# Substitutions in a nanobody against YqfC

The target was the sporulation protein YqfC from Bacillota: MNREQIKEKMVSAMDLPKDVIQNASVITILGRNELCIENYRGIIEYTDTLIRVQTRAGQIRIQGKRLRIQYYTNDEMKVTGALSSLEFTEGRNPG

The starting nanobody, numbered sequentially along its chain, was: QVQLQESGGGLVQPGGSLRLSCAASGTDQPPLLLGWYRQAPGKERELVASITQDGTTKYAESVEGRFTISRDNVKNTLYLQMNSLKPEDTAMYYCRDIVRKSWGQGTQVTVSS

The predicted pose of the binder on its target:
Amino acid sequence: MNREQIKEKMVSAMDLPKDVIQNASVITILGRNELCIENYRGIIEYTDTLIRVQTRAGQIRIQGKRLRIQYYTNDEMKVTGALSSLEFTEGRNPG
Amino acid sequence: QVQLQESGGGLVQPGGSLRLSCAASGTDQPPLLLGWYRQAPGKERELVASITQDGTTKYAESVEGRFTISRDNVKNTLYLQMNSLKPEDTAMYYCRDIVRKSWGQGTQVTVSS
Repeated sequence: MNREQIKEKMVSAMDLPKDVIQNASVITILGRNELCIENYRGIIEYTDTLIRVQTRAGQIRIQGKRLRIQYYTNDEMKVTGALSSLEFTEGRNPG
Repeated sequence: QVQLQESGGGLVQPGGSLRLSCAASGTDQPPLLLGWYRQAPGKERELVASITQDGTTKYAESVEGRFTISRDNVKNTLYLQMNSLKPEDTAMYYCRDIVRKSWGQGTQVTVSS
């Protein structure tokens, strides 16, 4: 099952409003080594231990070791490495 | 496939300034992370500065306070303002799309009295 098929099943099972779903980012994690983000806006920070991604709903903070963005398109990015944590934040910059 | 073209290198005296430019083309989305690297003779290529799409910057310790990286996302152009240049800054300078791992051809900066 590819990520589009997984996303479609999750949308149907969750019974969410369409405008929330269309603005949402979809994160797919395979084990602890691969993470894909769809519907992102850009990156804020990129190191081998921390990747911060901007989305419409806020920021996604990915922590781990040997992190890298393997590829990205306008719609998705694929992160590989040893994933430790995933945190959702508001995306405010420190003042 | 992103294409990168540097310009603005040259010969300058110690204490002088140069501004490097890098035009990025061949992509619909502005590069997520752009950087300037340099390679002096006999040394490895090193990161000088980087900047994200939303403007967050990082600098090598050796250039902080003297160099300023910036970008124009409308023109898809990356810049490096280099002030207070030292002979140690002599190197070939490269623009890079860090996430896509694409390199420009380089522009030479020579700081010599």

All structures and binding outcomes here came from a structure prediction model, and none was measured experimentally.

## Step 1: Position 53

With glutamine 53 to asparagine in CDR2, the predicted interaction was greatly strengthened. Glutamine had only grazed target Arg41, Gly42 and Ile43, whereas asparagine hydrogen-bonded to the backbone of Arg41 and Ile43. The shorter side chain probably placed its amide in register with that strand. This variant became the reference.

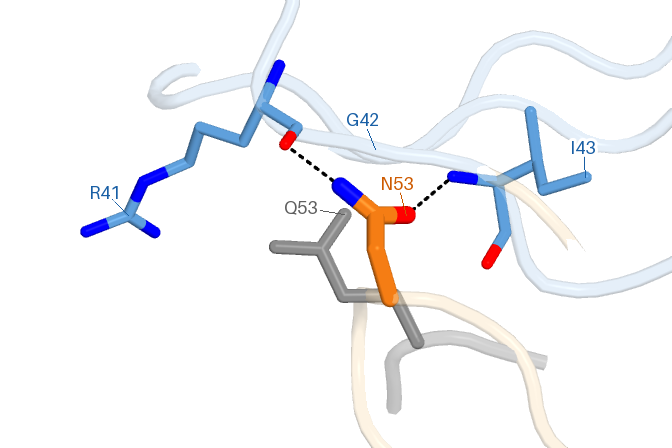
Glutamine 53 (gray) to asparagine (orange), with target Arg41, Gly42 and Ile43 in blue. Each close-up shows one of several predicted models, with close polar atoms joined by dashes; some don't hold up in repeat predictions, and the text doesn't count them.

## Step 2: Position 53

Following asparagine 53 to serine, predicted affinity decreased relative to the reference. Serine kept the bond to the backbone of target Ile43 but lost that to Arg41, presumably because a small hydroxyl could not span both. Asn53 stayed.

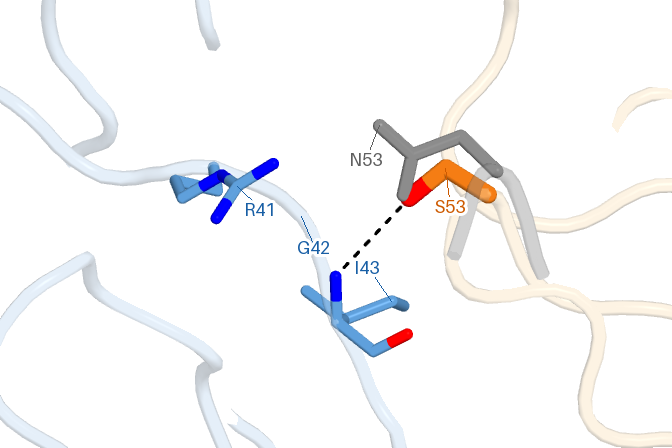
Asparagine 53 to serine, beside target Arg41, Gly42 and Ile43.

## Step 3: Positions 28, 30 and 56

With aspartate 28 to proline, proline 30 to valine and threonine 56 to serine, predicted binding went up. In CDR1, position 28 remained marginal, but Val30 gained a backbone hydrogen bond to target Asn74, plausibly because valine has the amide hydrogen that proline lacks. In CDR2, Ser56 settled against target Ile44, which threonine had only brushed. No substitution could be credited alone, and all three entered the reference.

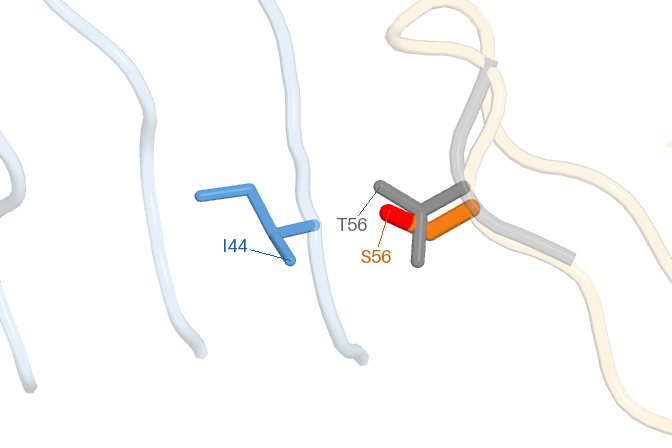
Threonine 56 to serine, beside target Ile44.

## Step 4: Position 56

The model suggested that serine 56 to glycine hindered recognition of the target. Without a side chain, the residue lost most of its contact with target Ile44, and the loop may also have loosened. Ser56 was retained.

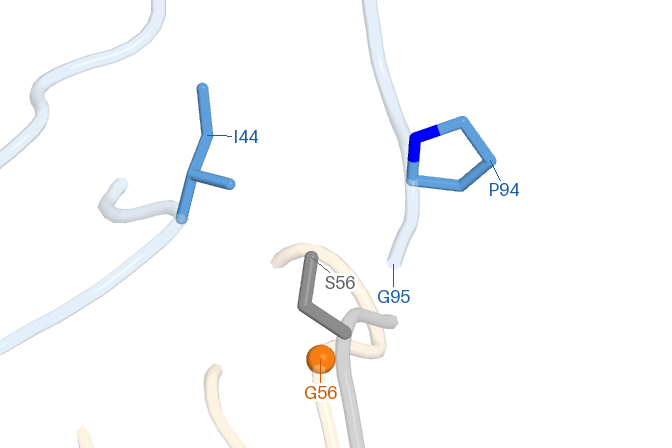
Serine 56 to glycine, with target Ile44, Pro94 and Gly95.

## Step 5: Position 58

In the lysine 58 to proline variant, the predicted interaction was severely weakened. Lys58 of CDR2 had formed a salt bridge with target Glu45, and the variant could not be placed reliably. Proline removed the charge and constrained the backbone, and either could have been responsible. The reference stood.

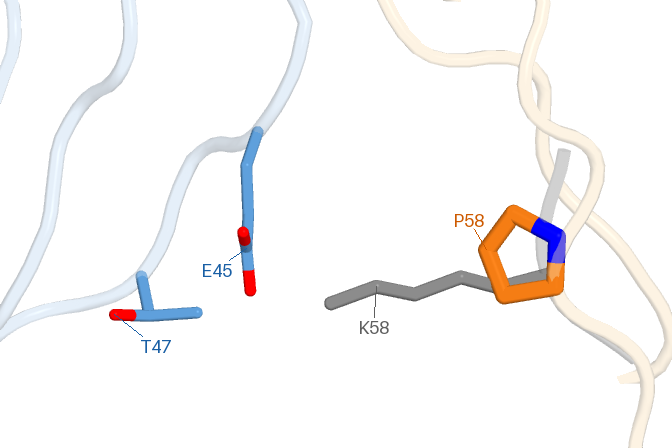
Lysine 58 to proline, overlaid on the earlier pose near target Glu45 and Thr47.

## Step 6: Positions 28, 54 and 56

After proline 28 to leucine, aspartate 54 to proline and serine 56 to lysine, computed affinity fell sharply. No dependable complex emerged, and the set was dropped. Of the original residues, only Ser56 had made a firm contact, with target Ile44. Lysine may have fitted poorly there, or Pro54 may have distorted the turn beside binder Asn53.

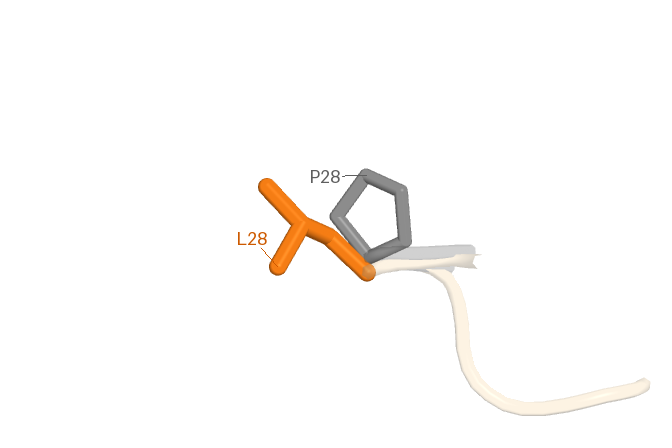
Proline 28 to leucine, overlaid on the earlier pose, with no target residue near enough to draw.

## Step 7: Positions 32, 52 and 56

With leucine 32 to tyrosine, threonine 52 to serine and serine 56 to glutamate, predicted binding went far down. In CDR1, Tyr32 lay against target Tyr40, Gly42, Ile43 and Tyr72 and hydrogen-bonded to Tyr40, but lacked leucine's backbone bond to Tyr72. Glu56 gained a salt bridge to target Arg52 and a hydrogen bond to target Gln59, and binder Leu33 and Ile98 also added contacts.

Against that, Ser52 lost threonine's close fit with target Ile43 and Ile44 and its bond to the Ile43 backbone. Binder Asn53 lost its backbone partners too, and binder Gln29 left target Thr73. The new contacts apparently could not compensate for this loosened grip, and the reference was kept.

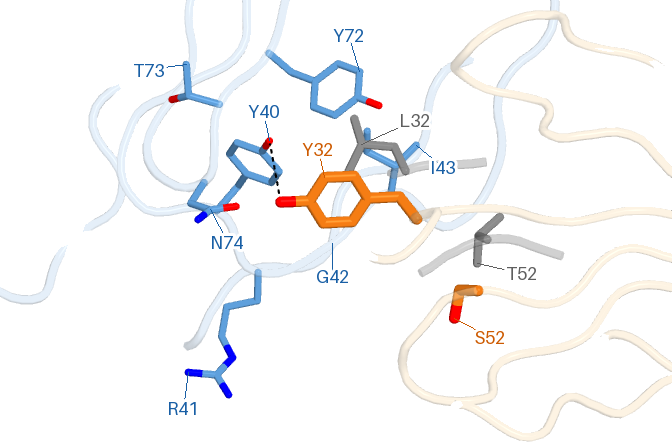
Leucine 32 to tyrosine and threonine 52 to serine, with target Tyr40 to Ile43 and Tyr72 to Asn74.

## Step 8: Positions 32, 56 and 100

The model suggested that leucine 32 to arginine, serine 56 to aspartate and arginine 100 to methionine together badly hindered recognition. The binding geometry became uncertain, and none was kept. Arginine introduced charge where leucine had nestled among target Tyr40, Ile43 and Tyr72, while methionine in CDR3 could not reproduce arginine's side-chain hydrogen bonding, here probably to Tyr72. Either might have contributed, as might Asp56 beside the nonpolar target Ile44.

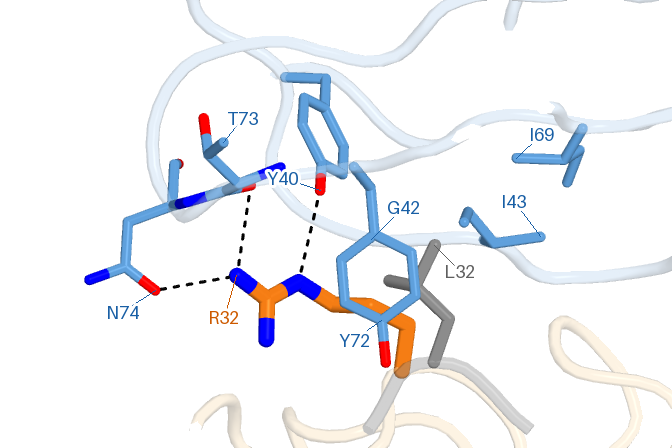
Leucine 32 to arginine, with target residues including Tyr40, Ile43 and Tyr72.

## Step 9: Position 33

In the leucine 33 to threonine variant, the predicted interaction was much weakened. Leu33 of CDR1 had rested on target Tyr46, and the shorter, more polar threonine probably covered that ring poorly. The model found no convincing placement, so Leu33 remained.

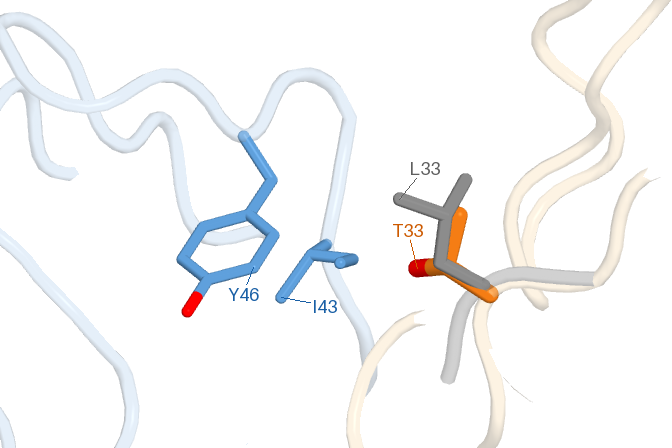
Leucine 33 to threonine, overlaid on the earlier pose near target Ile43 and Tyr46.

## Step 10: Position 32

Following leucine 32 to isoleucine, modelled affinity decreased steeply. The variant had no reliable binding mode and was discarded. Isoleucine is equally large and hydrophobic but branches nearer the backbone, which suggested that shape mattered in the space among target Tyr40, Ile43 and Tyr72.

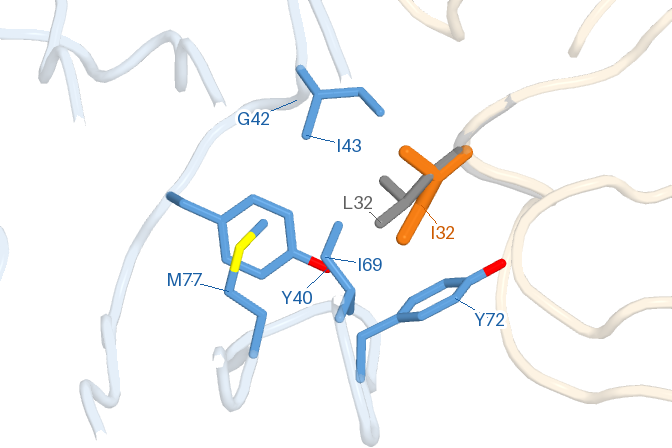
Leucine 32 to isoleucine, overlaid on the earlier pose among target residues including Tyr40, Ile43 and Tyr72.

## Step 11: Positions 32, 33 and 53

With leucine 32 to proline, leucine 33 to glutamate and asparagine 53 to glutamine, expected binding dropped heavily. The complex was left undefined, and the reference held. Both leucines were gone from the target's aromatic surface, and position 53 had reverted to the amide that scarcely engaged the strand at the start, so several causes were plausible.

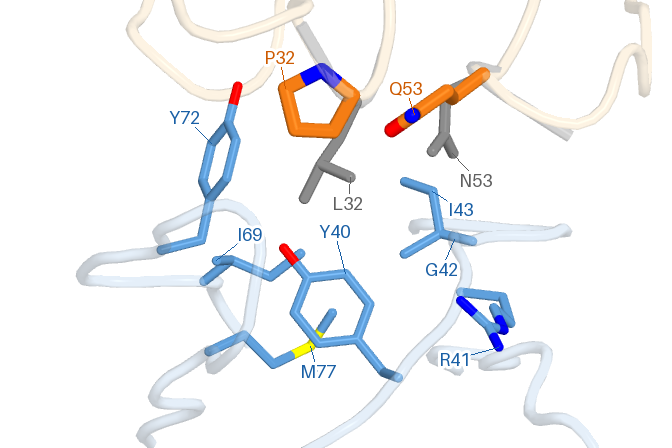
Leucine 32 to proline and asparagine 53 to glutamine, overlaid on the earlier pose near target Tyr40 to Ile43 and Tyr72.

## Step 12: Positions 28, 33 and 97

The model suggested that proline 28 to arginine, leucine 33 to glycine and aspartate 97 to glutamate strongly impaired recognition. It could not settle on a complex, and the set was rejected. Pro28 and the CDR3 residue Asp97 had been peripheral. Uncovering target Tyr46 would fit the threonine result at position 33, although glycine was not tested alone.

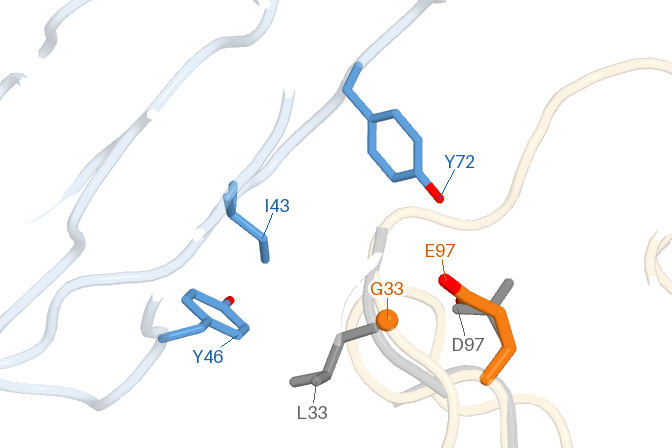
Leucine 33 to glycine and aspartate 97 to glutamate, overlaid on the earlier pose near target Ile43, Tyr46 and Tyr72.

## Step 13: Position 53

In the asparagine 53 to leucine variant, the predicted interaction was greatly weakened. Leucine is of similar size, but its side chain cannot hydrogen-bond to the backbone of target Arg41 and Ile43, which probably explained why no stable placement was found. Asn53 was kept.

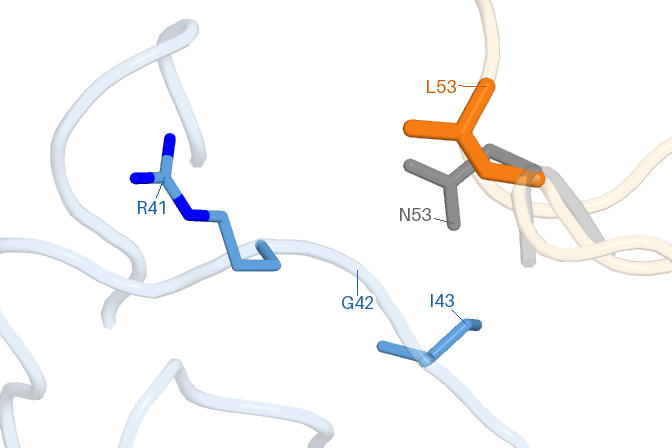
Asparagine 53 to leucine, overlaid on the earlier pose beside target Arg41, Gly42 and Ile43.

## Step 14: Position 53

Following asparagine 53 to tryptophan, predicted affinity decreased by a wide margin. The binder's position was again uncertain. A bulky indole seemed unable to replace a compact amide against the target backbone, and the reference was unchanged.

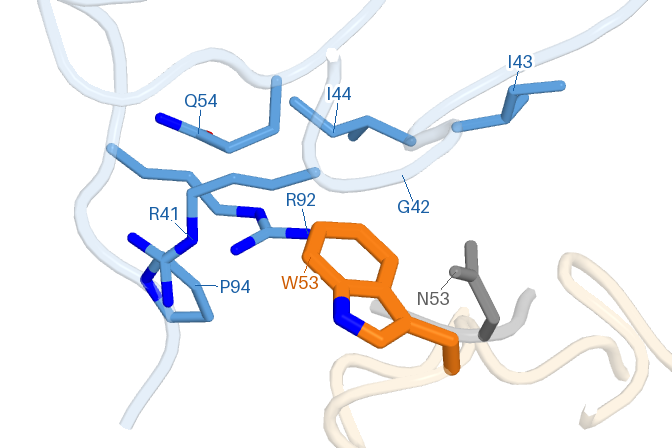
Asparagine 53 to tryptophan, with target residues including Arg41 to Ile44 and Gln54.

## Step 15: Positions 28, 31 and 53

With proline 28 to glycine, proline 31 to leucine and asparagine 53 to aspartate, computed binding went far down. No trustworthy complex resulted, and none was adopted. Aspartate has asparagine's shape but cannot donate side-chain hydrogen bonds to backbone carbonyls. The prolines had only skimmed target Asn74 and Tyr72, yet may have stiffened CDR1, so the cause remained open.

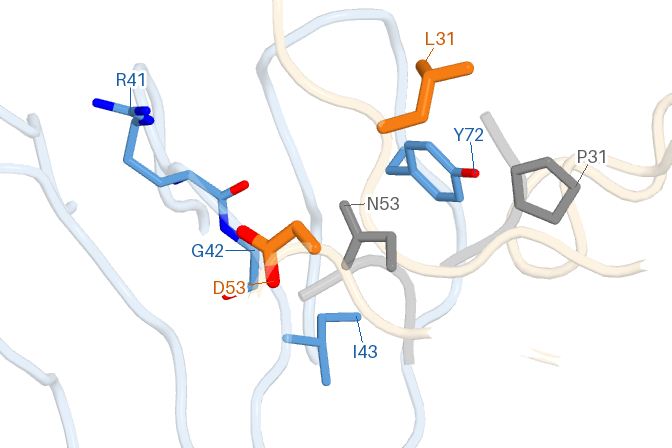
Asparagine 53 to aspartate and proline 31 to leucine, with target Arg41, Gly42, Ile43 and Tyr72.

## Step 16: Position 54

The model suggested that aspartate 54 to leucine greatly enhanced recognition. Aspartate had hovered at the edge of target Ile43, Ile44 and Gln54, whereas leucine fitted against target Gly42, Ile43 and Gln54. It probably buried that patch without the cost of stripping water from a carboxylate. The substitution was carried forward.

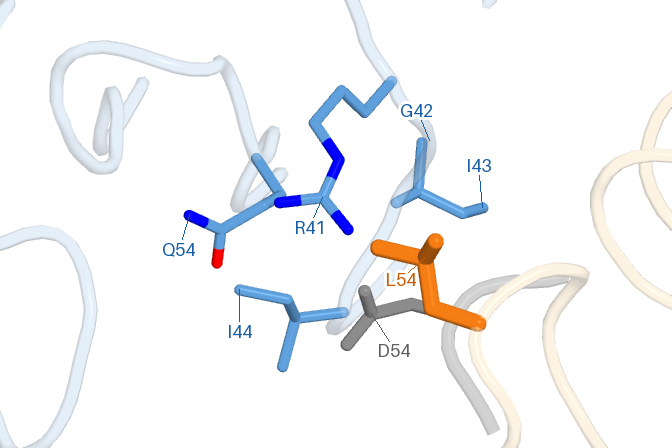
Aspartate 54 to leucine, with target Arg41 to Ile44 and Gln54.

## The resulting design

The best design carried Pro28, Val30, Asn53, Leu54 and Ser56. It had a confidently modelled interface and was predicted to bind far better than the starting nanobody.

Its sequence was: QVQLQESGGGLVQPGGSLRLSCAASGTPQVPLLLGWYRQAPGKERELVASITNLGSTKYAESVEGRFTISRDNVKNTLYLQMNSLKPEDTAMYYCRDIVRKSWGQGTQVTVSS

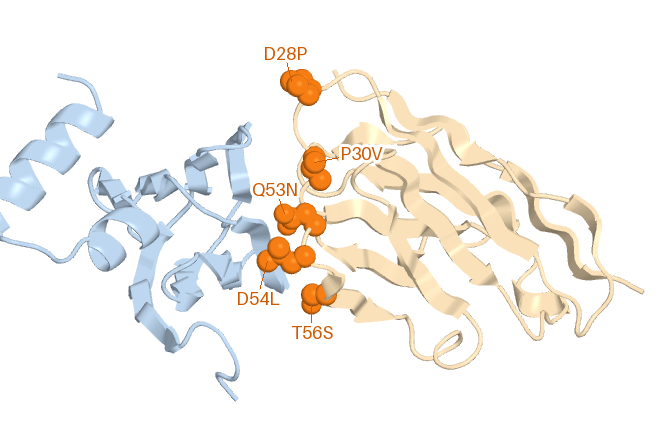
The final complex, with the target pale blue, the binder pale orange and the side chains that differ from the start as orange spheres.

## What the target wants

Along the target strand from Arg41 to Glu45, the predictions favored a closely fitted CDR2. Asn53 supplied a short amide for the exposed backbone, with hydrophobic Leu54 beside it. Thr52 and Ser56 provided small polar side chains that rested on Ile44 and bonded to the strand's backbone, and Lys58 paired with Glu45.

On the target's aromatic surface, they favored Leu32 among Tyr40, Ile43 and Tyr72, and Leu33 on Tyr46. Binder Val99 and Arg100 also engaged Tyr72, though neither was varied alone. Binder Lys101 remained near the like charge of target Arg68, an untested possible liability.

The predictions argued against longer, shorter or nonpolar replacements for Asn53, isoleucine at 32, threonine at 33, glycine at 56, proline at 58, and new contacts gained at the expense of hydrogen bonds to the target backbone.